# A helical minibinder against a mannose transporter IIB subunit

The starting design was an 82-residue minibinder that rested its first and third helices against the PTS system mannose-specific transporter subunit IIB from Bacillota.

Target sequence: MIILTRVDHRLLHGQVAFSWTQAIGADCILIANDDVPKNEIRKTTIKLAKPQGVKLVIKSIQDSISALQSGVTDKYKLFIVVESIKDAYALAKACPEIKHINLGGIKAKEGTRSLGKAVNVLREEEELLKQLLAEQVEVEIRQVPADKKVAAKEVL

Starting binder: SEELLRRLKEWAAHAVEELAGGDEEILREGEEFAEEFLKEAEREVDRYLREGMTEEEIFYRLVDVFIERVVELGLEIKRRQQ

The predicted pose of the binder on its target:
Amino acid sequence: MIILTRVDHRLLHGQVAFSWTQAIGADCILIANDDVPKNEIRKTTIKLAKPQGVKLVIKSIQDSISALQSGVTDKYKLFIVVESIKDAYALAKACPEIKHINLGGIKAKEGTRSLGKAVNVLREEEELLKQLLAEQVEVEIRQVPADKKVAAKEVL
Amino acid sequence: SEELLRRLKEWAAHAVEELAGGDEEILREGEEFAEEFLKEAEREVDRYLREGMTEEEIFYRLVDVFIERVVELGLEIKRRQQ
Repeated sequence: MIILTRVDHRLLHGQVAFSWTQAIGADCILIANDDVPKNEIRKTTIKLAKPQGVKLVIKSIQDSISALQSGVTDKYKLFIVVESIKDAYALAKACPEIKHINLGGIKAKEGTRSLGKAVNVLREEEELLKQLLAEQVEVEIRQVPADKKVAAKEVL
Repeated sequence: SEELLRRLKEWAAHAVEELAGGDEEILREGEEFAEEFLKEAEREVDRYLREGMTEEEIFYRLVDVFIERVVELGLEIKRRQQ
């Protein structure tokens, strides 16, 4: 069962992974990303940051979609992490069971607007978020579980 | 606590080996960095405990700091070798 999908430009780092897996009761983390499976440095750093007692799976976006649609992940309390809003959108469109998206960290760059402390979005990303909200996906902004939740619909 | 620091020391030794990936210069400098990091970590653990963090939260925060620093060190060393 998919519990949460998080957008974080750093993907997985240990304190964030530990706090979120504890808060949502996750027993499996899926890193869905097209670069990490073939990038040994990134893969190693993510594996080293994995919380003890939690399964870690690293797949491309398409392989993640295939795994989710096949039901092989249904037995897990699944925490999904992606690098970008575009990747979260791709997963959510292909997998209607994705009902809750956390915006944890998105780097500022030219053309972005701040939606919160660590979340910066392009206009095209705002449109993707609005589409997700219209499909009744909860989208919210927090770096860690203890932060005050900010609903994306209130700042878009 | 002694157990948290022992766990961190063991983890850091493993992390340096994995991140070095067979590069002896990165391994040597990574091990030197790890020694200094662990000395500093002892003081940081006490501070974090007073701030109300659990030992597991502290461990993973220190893991994050260590990984970031050793990766940057490794990249810097690789640039010098070119």

On binder helix 1, R7 hydrogen-bonded to target Q52, while A15 and L19 lay against target L48. On helix 3, E56, E57 and Y60 gathered around target F18, R61 and D64 hydrogen-bonded to the target's G14–Q15 segment, and I67 sat against target T45, L48 and A49. All structures and binding outcomes here are model predictions, and experiments might disagree.

## Helix 3 and the neighboring face of helix 1

Step 1 changed the binder's E to F at position 56, R to N at position 61 and D to N at position 64, and predicted binding was greatly reduced. F56 lost hold of target F18, N61 let go of target Q15, and N64 kept only the hydrogen bond to the target's G14 backbone. The binder shifted, and the loss could not be assigned to any single edit.

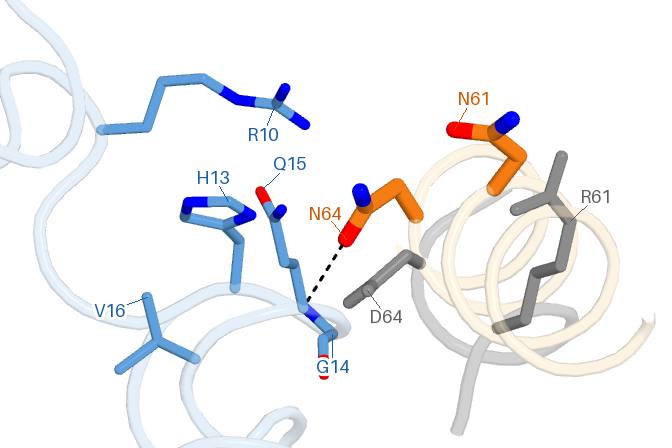
D to N at position 64 and R to N at position 61 near target R10 and H13–V16, with old side chains gray, new ones orange and target residues blue. Throughout, dashed lines are the polar contacts of just the one model drawn; the description keeps to bonds found in a majority of the models.

Step 2, A to M at position 15, underperformed badly in silico. The alanine had been tucked against target L48, and with methionine the binder could no longer be placed reliably. There was probably too little room for a long side chain.

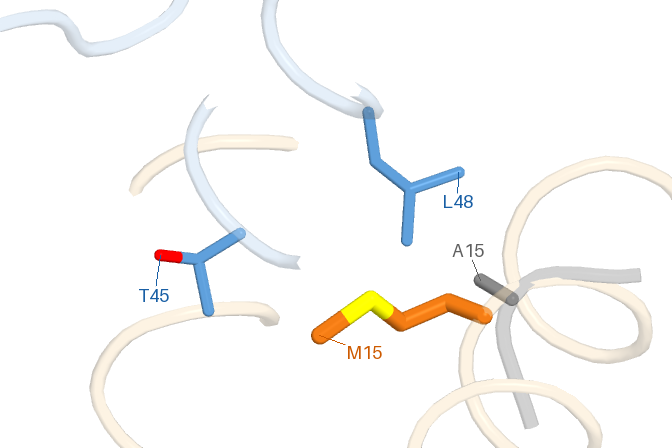
A to M at position 15, beside target T45 and L48.

Step 3 combined R to K at position 7, E to D at position 18 and Y to N at position 60, leaving predicted binding essentially unchanged. K7 lost the hydrogen bond to target Q52, and position 18 still only grazed the target. In a shifted pose, N60 gave up tyrosine's contacts with target F18, P51 and Q52 and hydrogen-bonded to target S19. Gains and losses may have cancelled, and the starting design stayed.

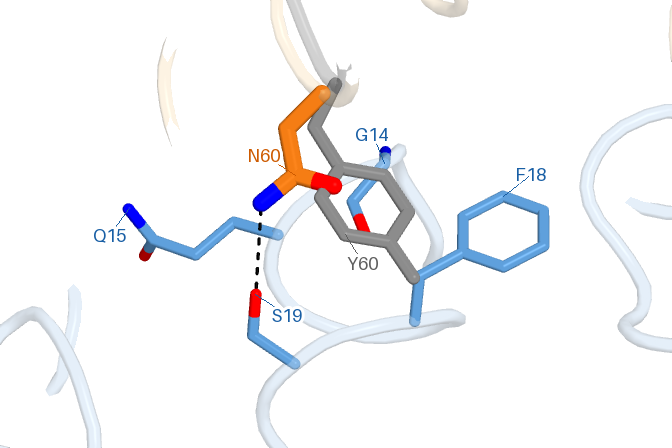
Y to N at position 60 near target G14, Q15, F18 and S19, with the old binder laid onto the new pose.

Step 4 combined K to A at position 39, Y to N at position 60 and E to A at position 72, and computed binding went up. The pose shifted again: binder N60 and E56 hydrogen-bonded to target S19, binder F59 met target F18, and binder E18 reached target L48. Positions 39 and 72 had no lasting target contact before or after. The rearrangement around N60 was a plausible cause, although that edit was never tested alone. All three edits were carried forward.

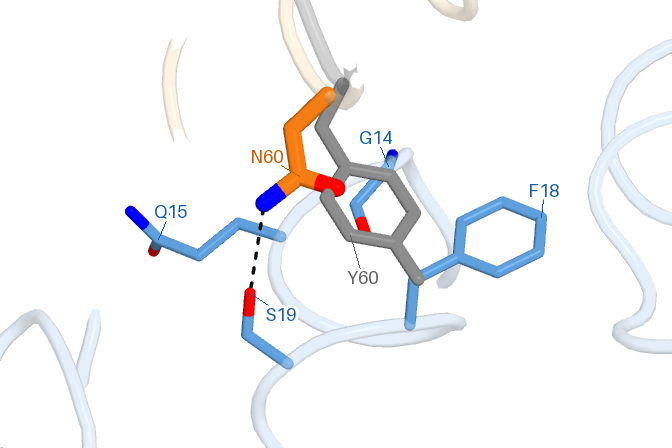
Y to N at position 60, with the old binder overlaid on the new pose beside target G14, Q15, F18 and S19.

Step 5 changed N to Y at position 60, D to H at position 64 and L to Y at position 75, and fell far below the best design so far in silico. No dependable pose emerged. The replaced residues had supplied, respectively, a hydrogen bond to target S19, a salt bridge with target R10 and packing against target I41, any of which might have mattered.

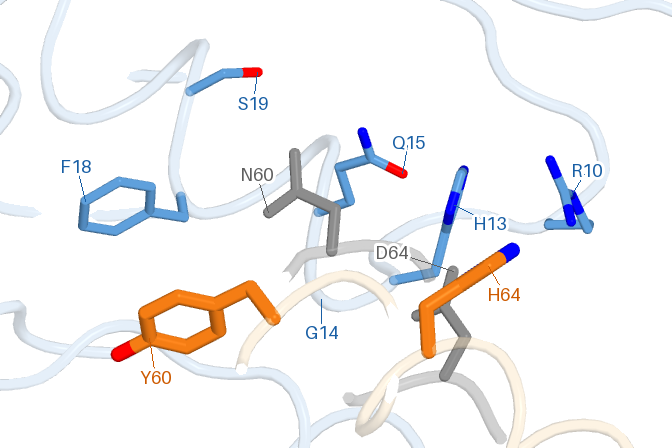
N to Y at position 60 and D to H at position 64, near target R10, G14, F18 and S19.

## Around target L48 and Q52

Step 6, V to I at position 71, made no real difference to predicted binding. Valine had just brushed target T45 and L48, whereas isoleucine settled against both and against target T44. The added contact brought no clear benefit, so valine stayed.

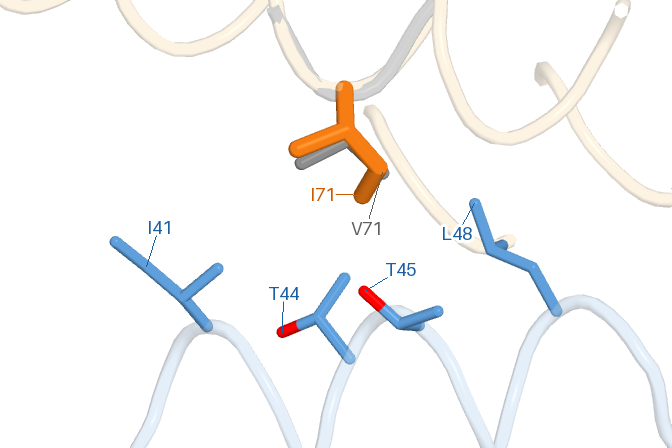
V to I at position 71, facing target I41, T44, T45 and L48.

Step 7, H to Y at position 14, was computed to be unfavorable. Histidine had made no lasting contact. Tyrosine reached target Q52, but binder E18 came away from target L48, apparently a poor trade.

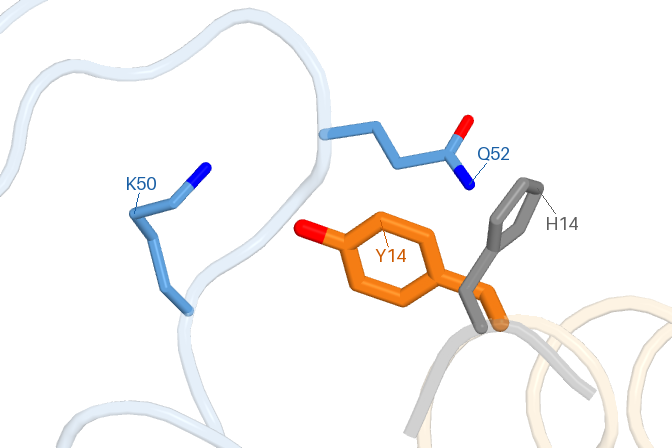
H to Y at position 14, near target K50 and Q52.

## Helix 3 opposite target R10, F18 and S19

Step 8 changed E to L at position 56, N to Q at position 60 and I to P at position 67, and the modelled interface deteriorated severely. The binder had no reliable placement. E56 and N60 had hydrogen-bonded to target S19, and I67 had covered target T45, L48 and A49. Proline tends to disrupt helices, which made it a suspect, but its effect was not isolated.

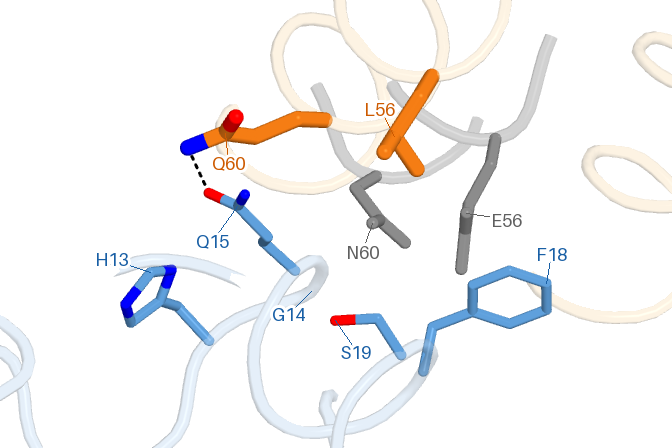
N to Q at position 60 and E to L at position 56, near target Q15, F18 and S19.

In step 9, D to L at position 64 sent computed binding sharply down. Aspartate had formed a salt bridge with target R10 and a hydrogen bond to the target's G14 backbone. A leucine side chain can do neither, which likely explained why no convincing pose remained.

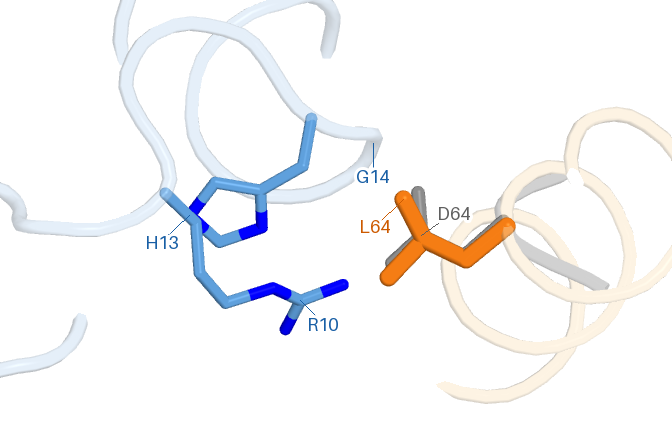
D to L at position 64 near target R10, H13 and G14, with the variant laid onto the earlier design's pose.

Step 10, F to I at position 59, was computed to be strongly unfavorable. Phenylalanine had rested against target F18, while isoleucine made no persistent contact. New contacts from binder W11 and V63 did not compensate, suggesting that this position needed the ring's reach or flat face.

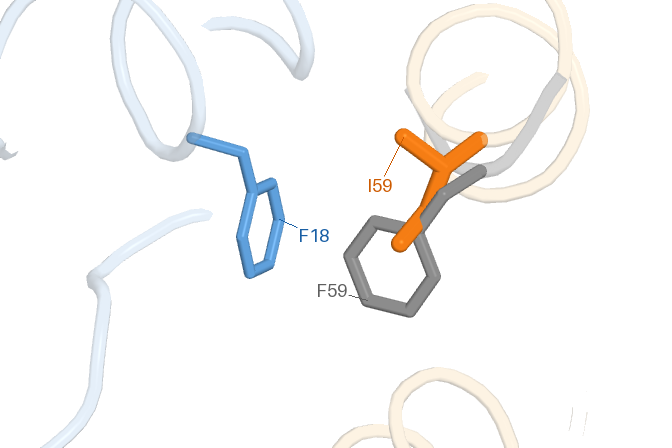
F to I at position 59, beside target F18.

## Both helices around target F18 and the K47–Q52 stretch

Step 11, W to H at position 11, outperformed the best design so far in silico. Histidine kept tryptophan's contact with target F18, added target A49 and hydrogen-bonded to the target's L48 backbone. Binder A15 also regained target L48, so the smaller ring may have let helix 1 sit closer. The edit was kept.

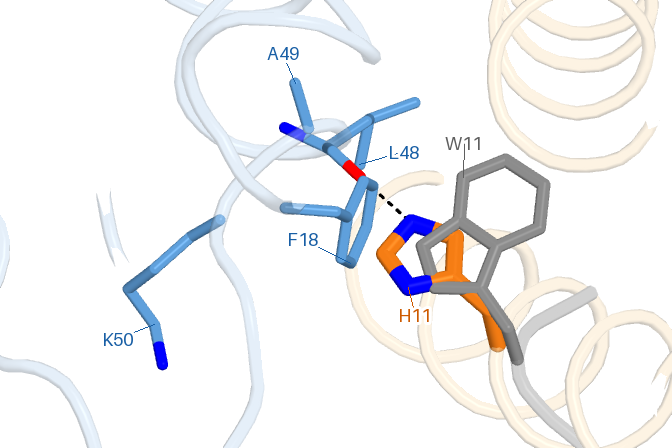
W to H at position 11, among target F18, L48, A49 and K50.

Step 12 changed H to W at position 11, F to K at position 59 and N to Y at position 60, and predicted binding dropped steeply. W11 only skimmed target L48, and K59 scarcely reached target F18. Y60 did touch that ring, but neither it nor binder E56 hydrogen-bonded to target S19. Losses on both helices could have contributed.

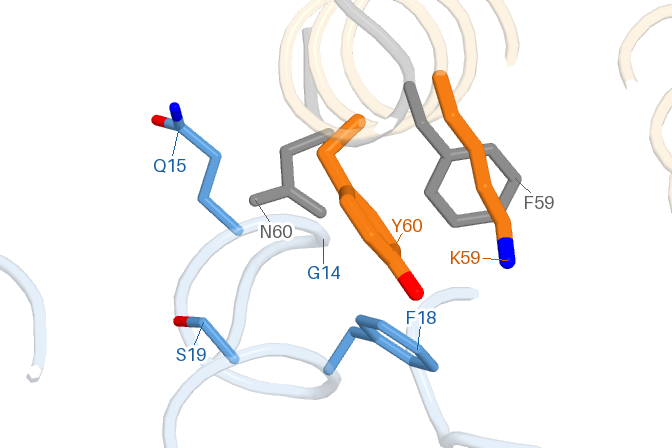
N to Y at position 60 and F to K at position 59, near target G14, Q15, F18 and S19.

Step 13 brought H to W at position 11, H to Q at position 14 and I to M at position 67, and underperformed by a wide margin in silico. Beforehand, binder H11 had hydrogen-bonded to the target's L48 backbone, H14 had engaged target Q52, and I67 had fitted against target T45, L48 and A49. The variant gave no trustworthy pose, so its contacts could not explain the result.

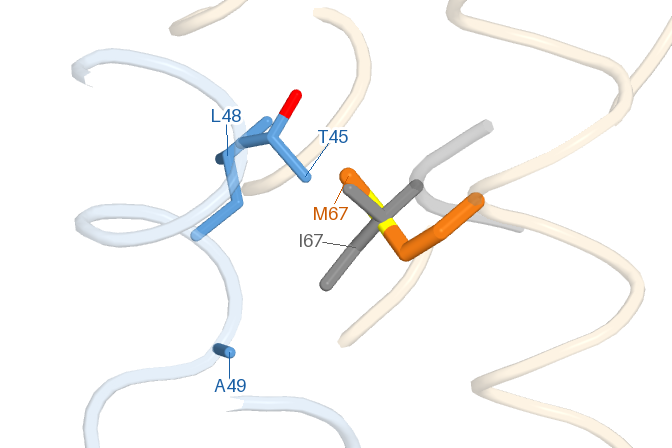
I to M at position 67, opposite target T45, L48 and A49.

Step 14 repeated V to I at position 71, and predicted binding again held about level. Isoleucine turned glancing contacts into fuller packing with target T44, T45 and L48, but it was not carried forward.

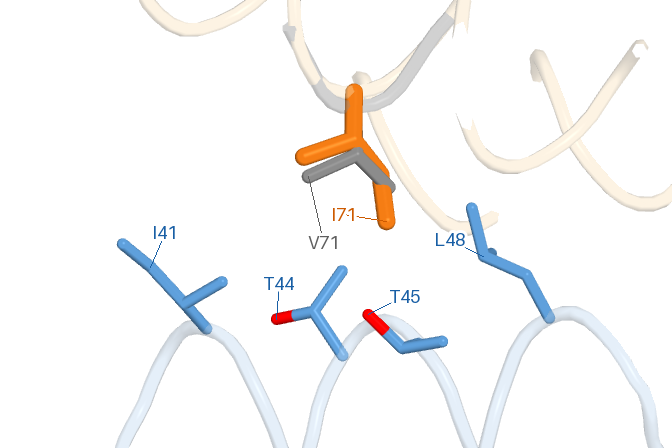
V to I at position 71, alongside target I41, T44, T45 and L48.

Step 15 changed A to F at position 15, E to S at position 56 and F to L at position 59, and the modelled interface deteriorated greatly. The old residues had contacted target L48, S19 and F18, respectively, and the variant could not be positioned with confidence. Crowding at 15 and loss of the ring at 59 would both fit the earlier single edits.

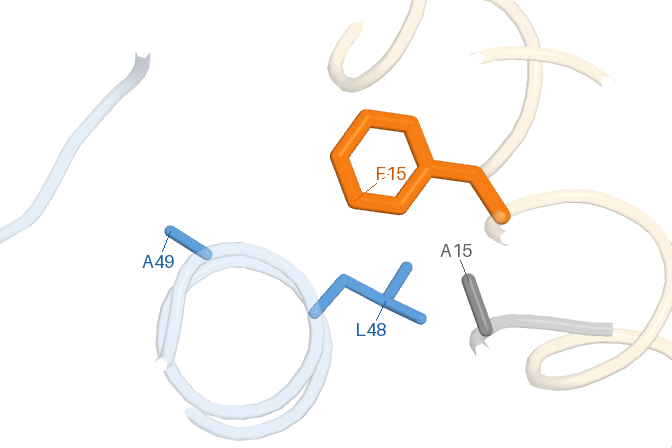
A to F at position 15, beside target L48 and A49.

Step 16 repeated H to Y at position 14, and predicted binding was improved. Histidine's contacts with target Q52 gave way to a hydrogen bond to the target's K47 backbone and packing against target L48 and K50. The background differed from step 7 only in having H11 instead of W11, so H11 probably allowed the tyrosine a better seat. The edit was kept.

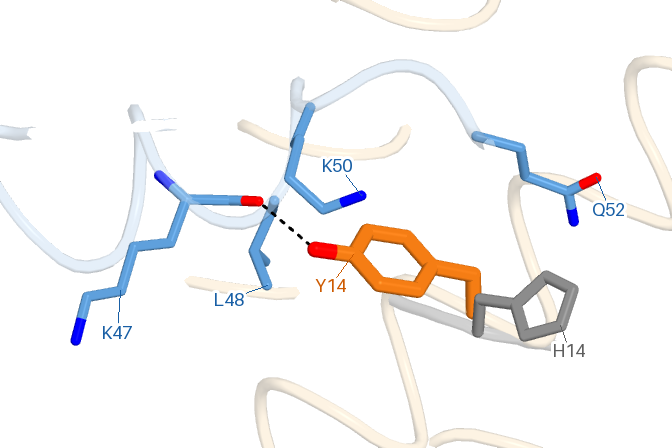
H to Y at position 14, among target K47, L48, K50 and Q52.

## What this target wants from a binder

The best design overall came from step 16. It carried H11, Y14, A39, N60 and A72, far outperformed the start in silico and had a confidently predicted interface.

Final binder: SEELLRRLKEHAAYAVEELAGGDEEILREGEEFAEEFLAEAEREVDRYLREGMTEEEIFNRLVDVFIERVVALGLEIKRRQQ

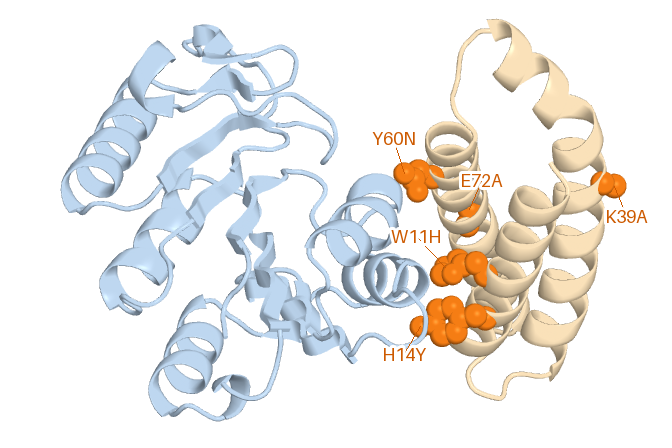
The whole final complex, with the target pale blue, the binder pale orange and side chains that differ from the start as orange spheres.

On binder helix 3, the predictions favored aspartate at 64 for target R10 and the G14 backbone, and phenylalanine at 59 for target F18. Single edits supported both. The best design also used polar E56 and N60 at target S19, hydrophobic I67 at target T45, L48 and A49, and L75 at target I41, though these were only varied alongside other edits.

On binder helix 1, the predictions favored a small residue at 15 against target L48, histidine at 11, and tyrosine at 14 once that histidine was present. Both rings combined packing with hydrogen bonding to the target backbone.

The predictions argued against bulk at 15, leucine in place of the acid at 64, and removal of the ring at 59. Proline within helix 3 remained a likely hazard, and extra packing at 71 offered no clear computed gain.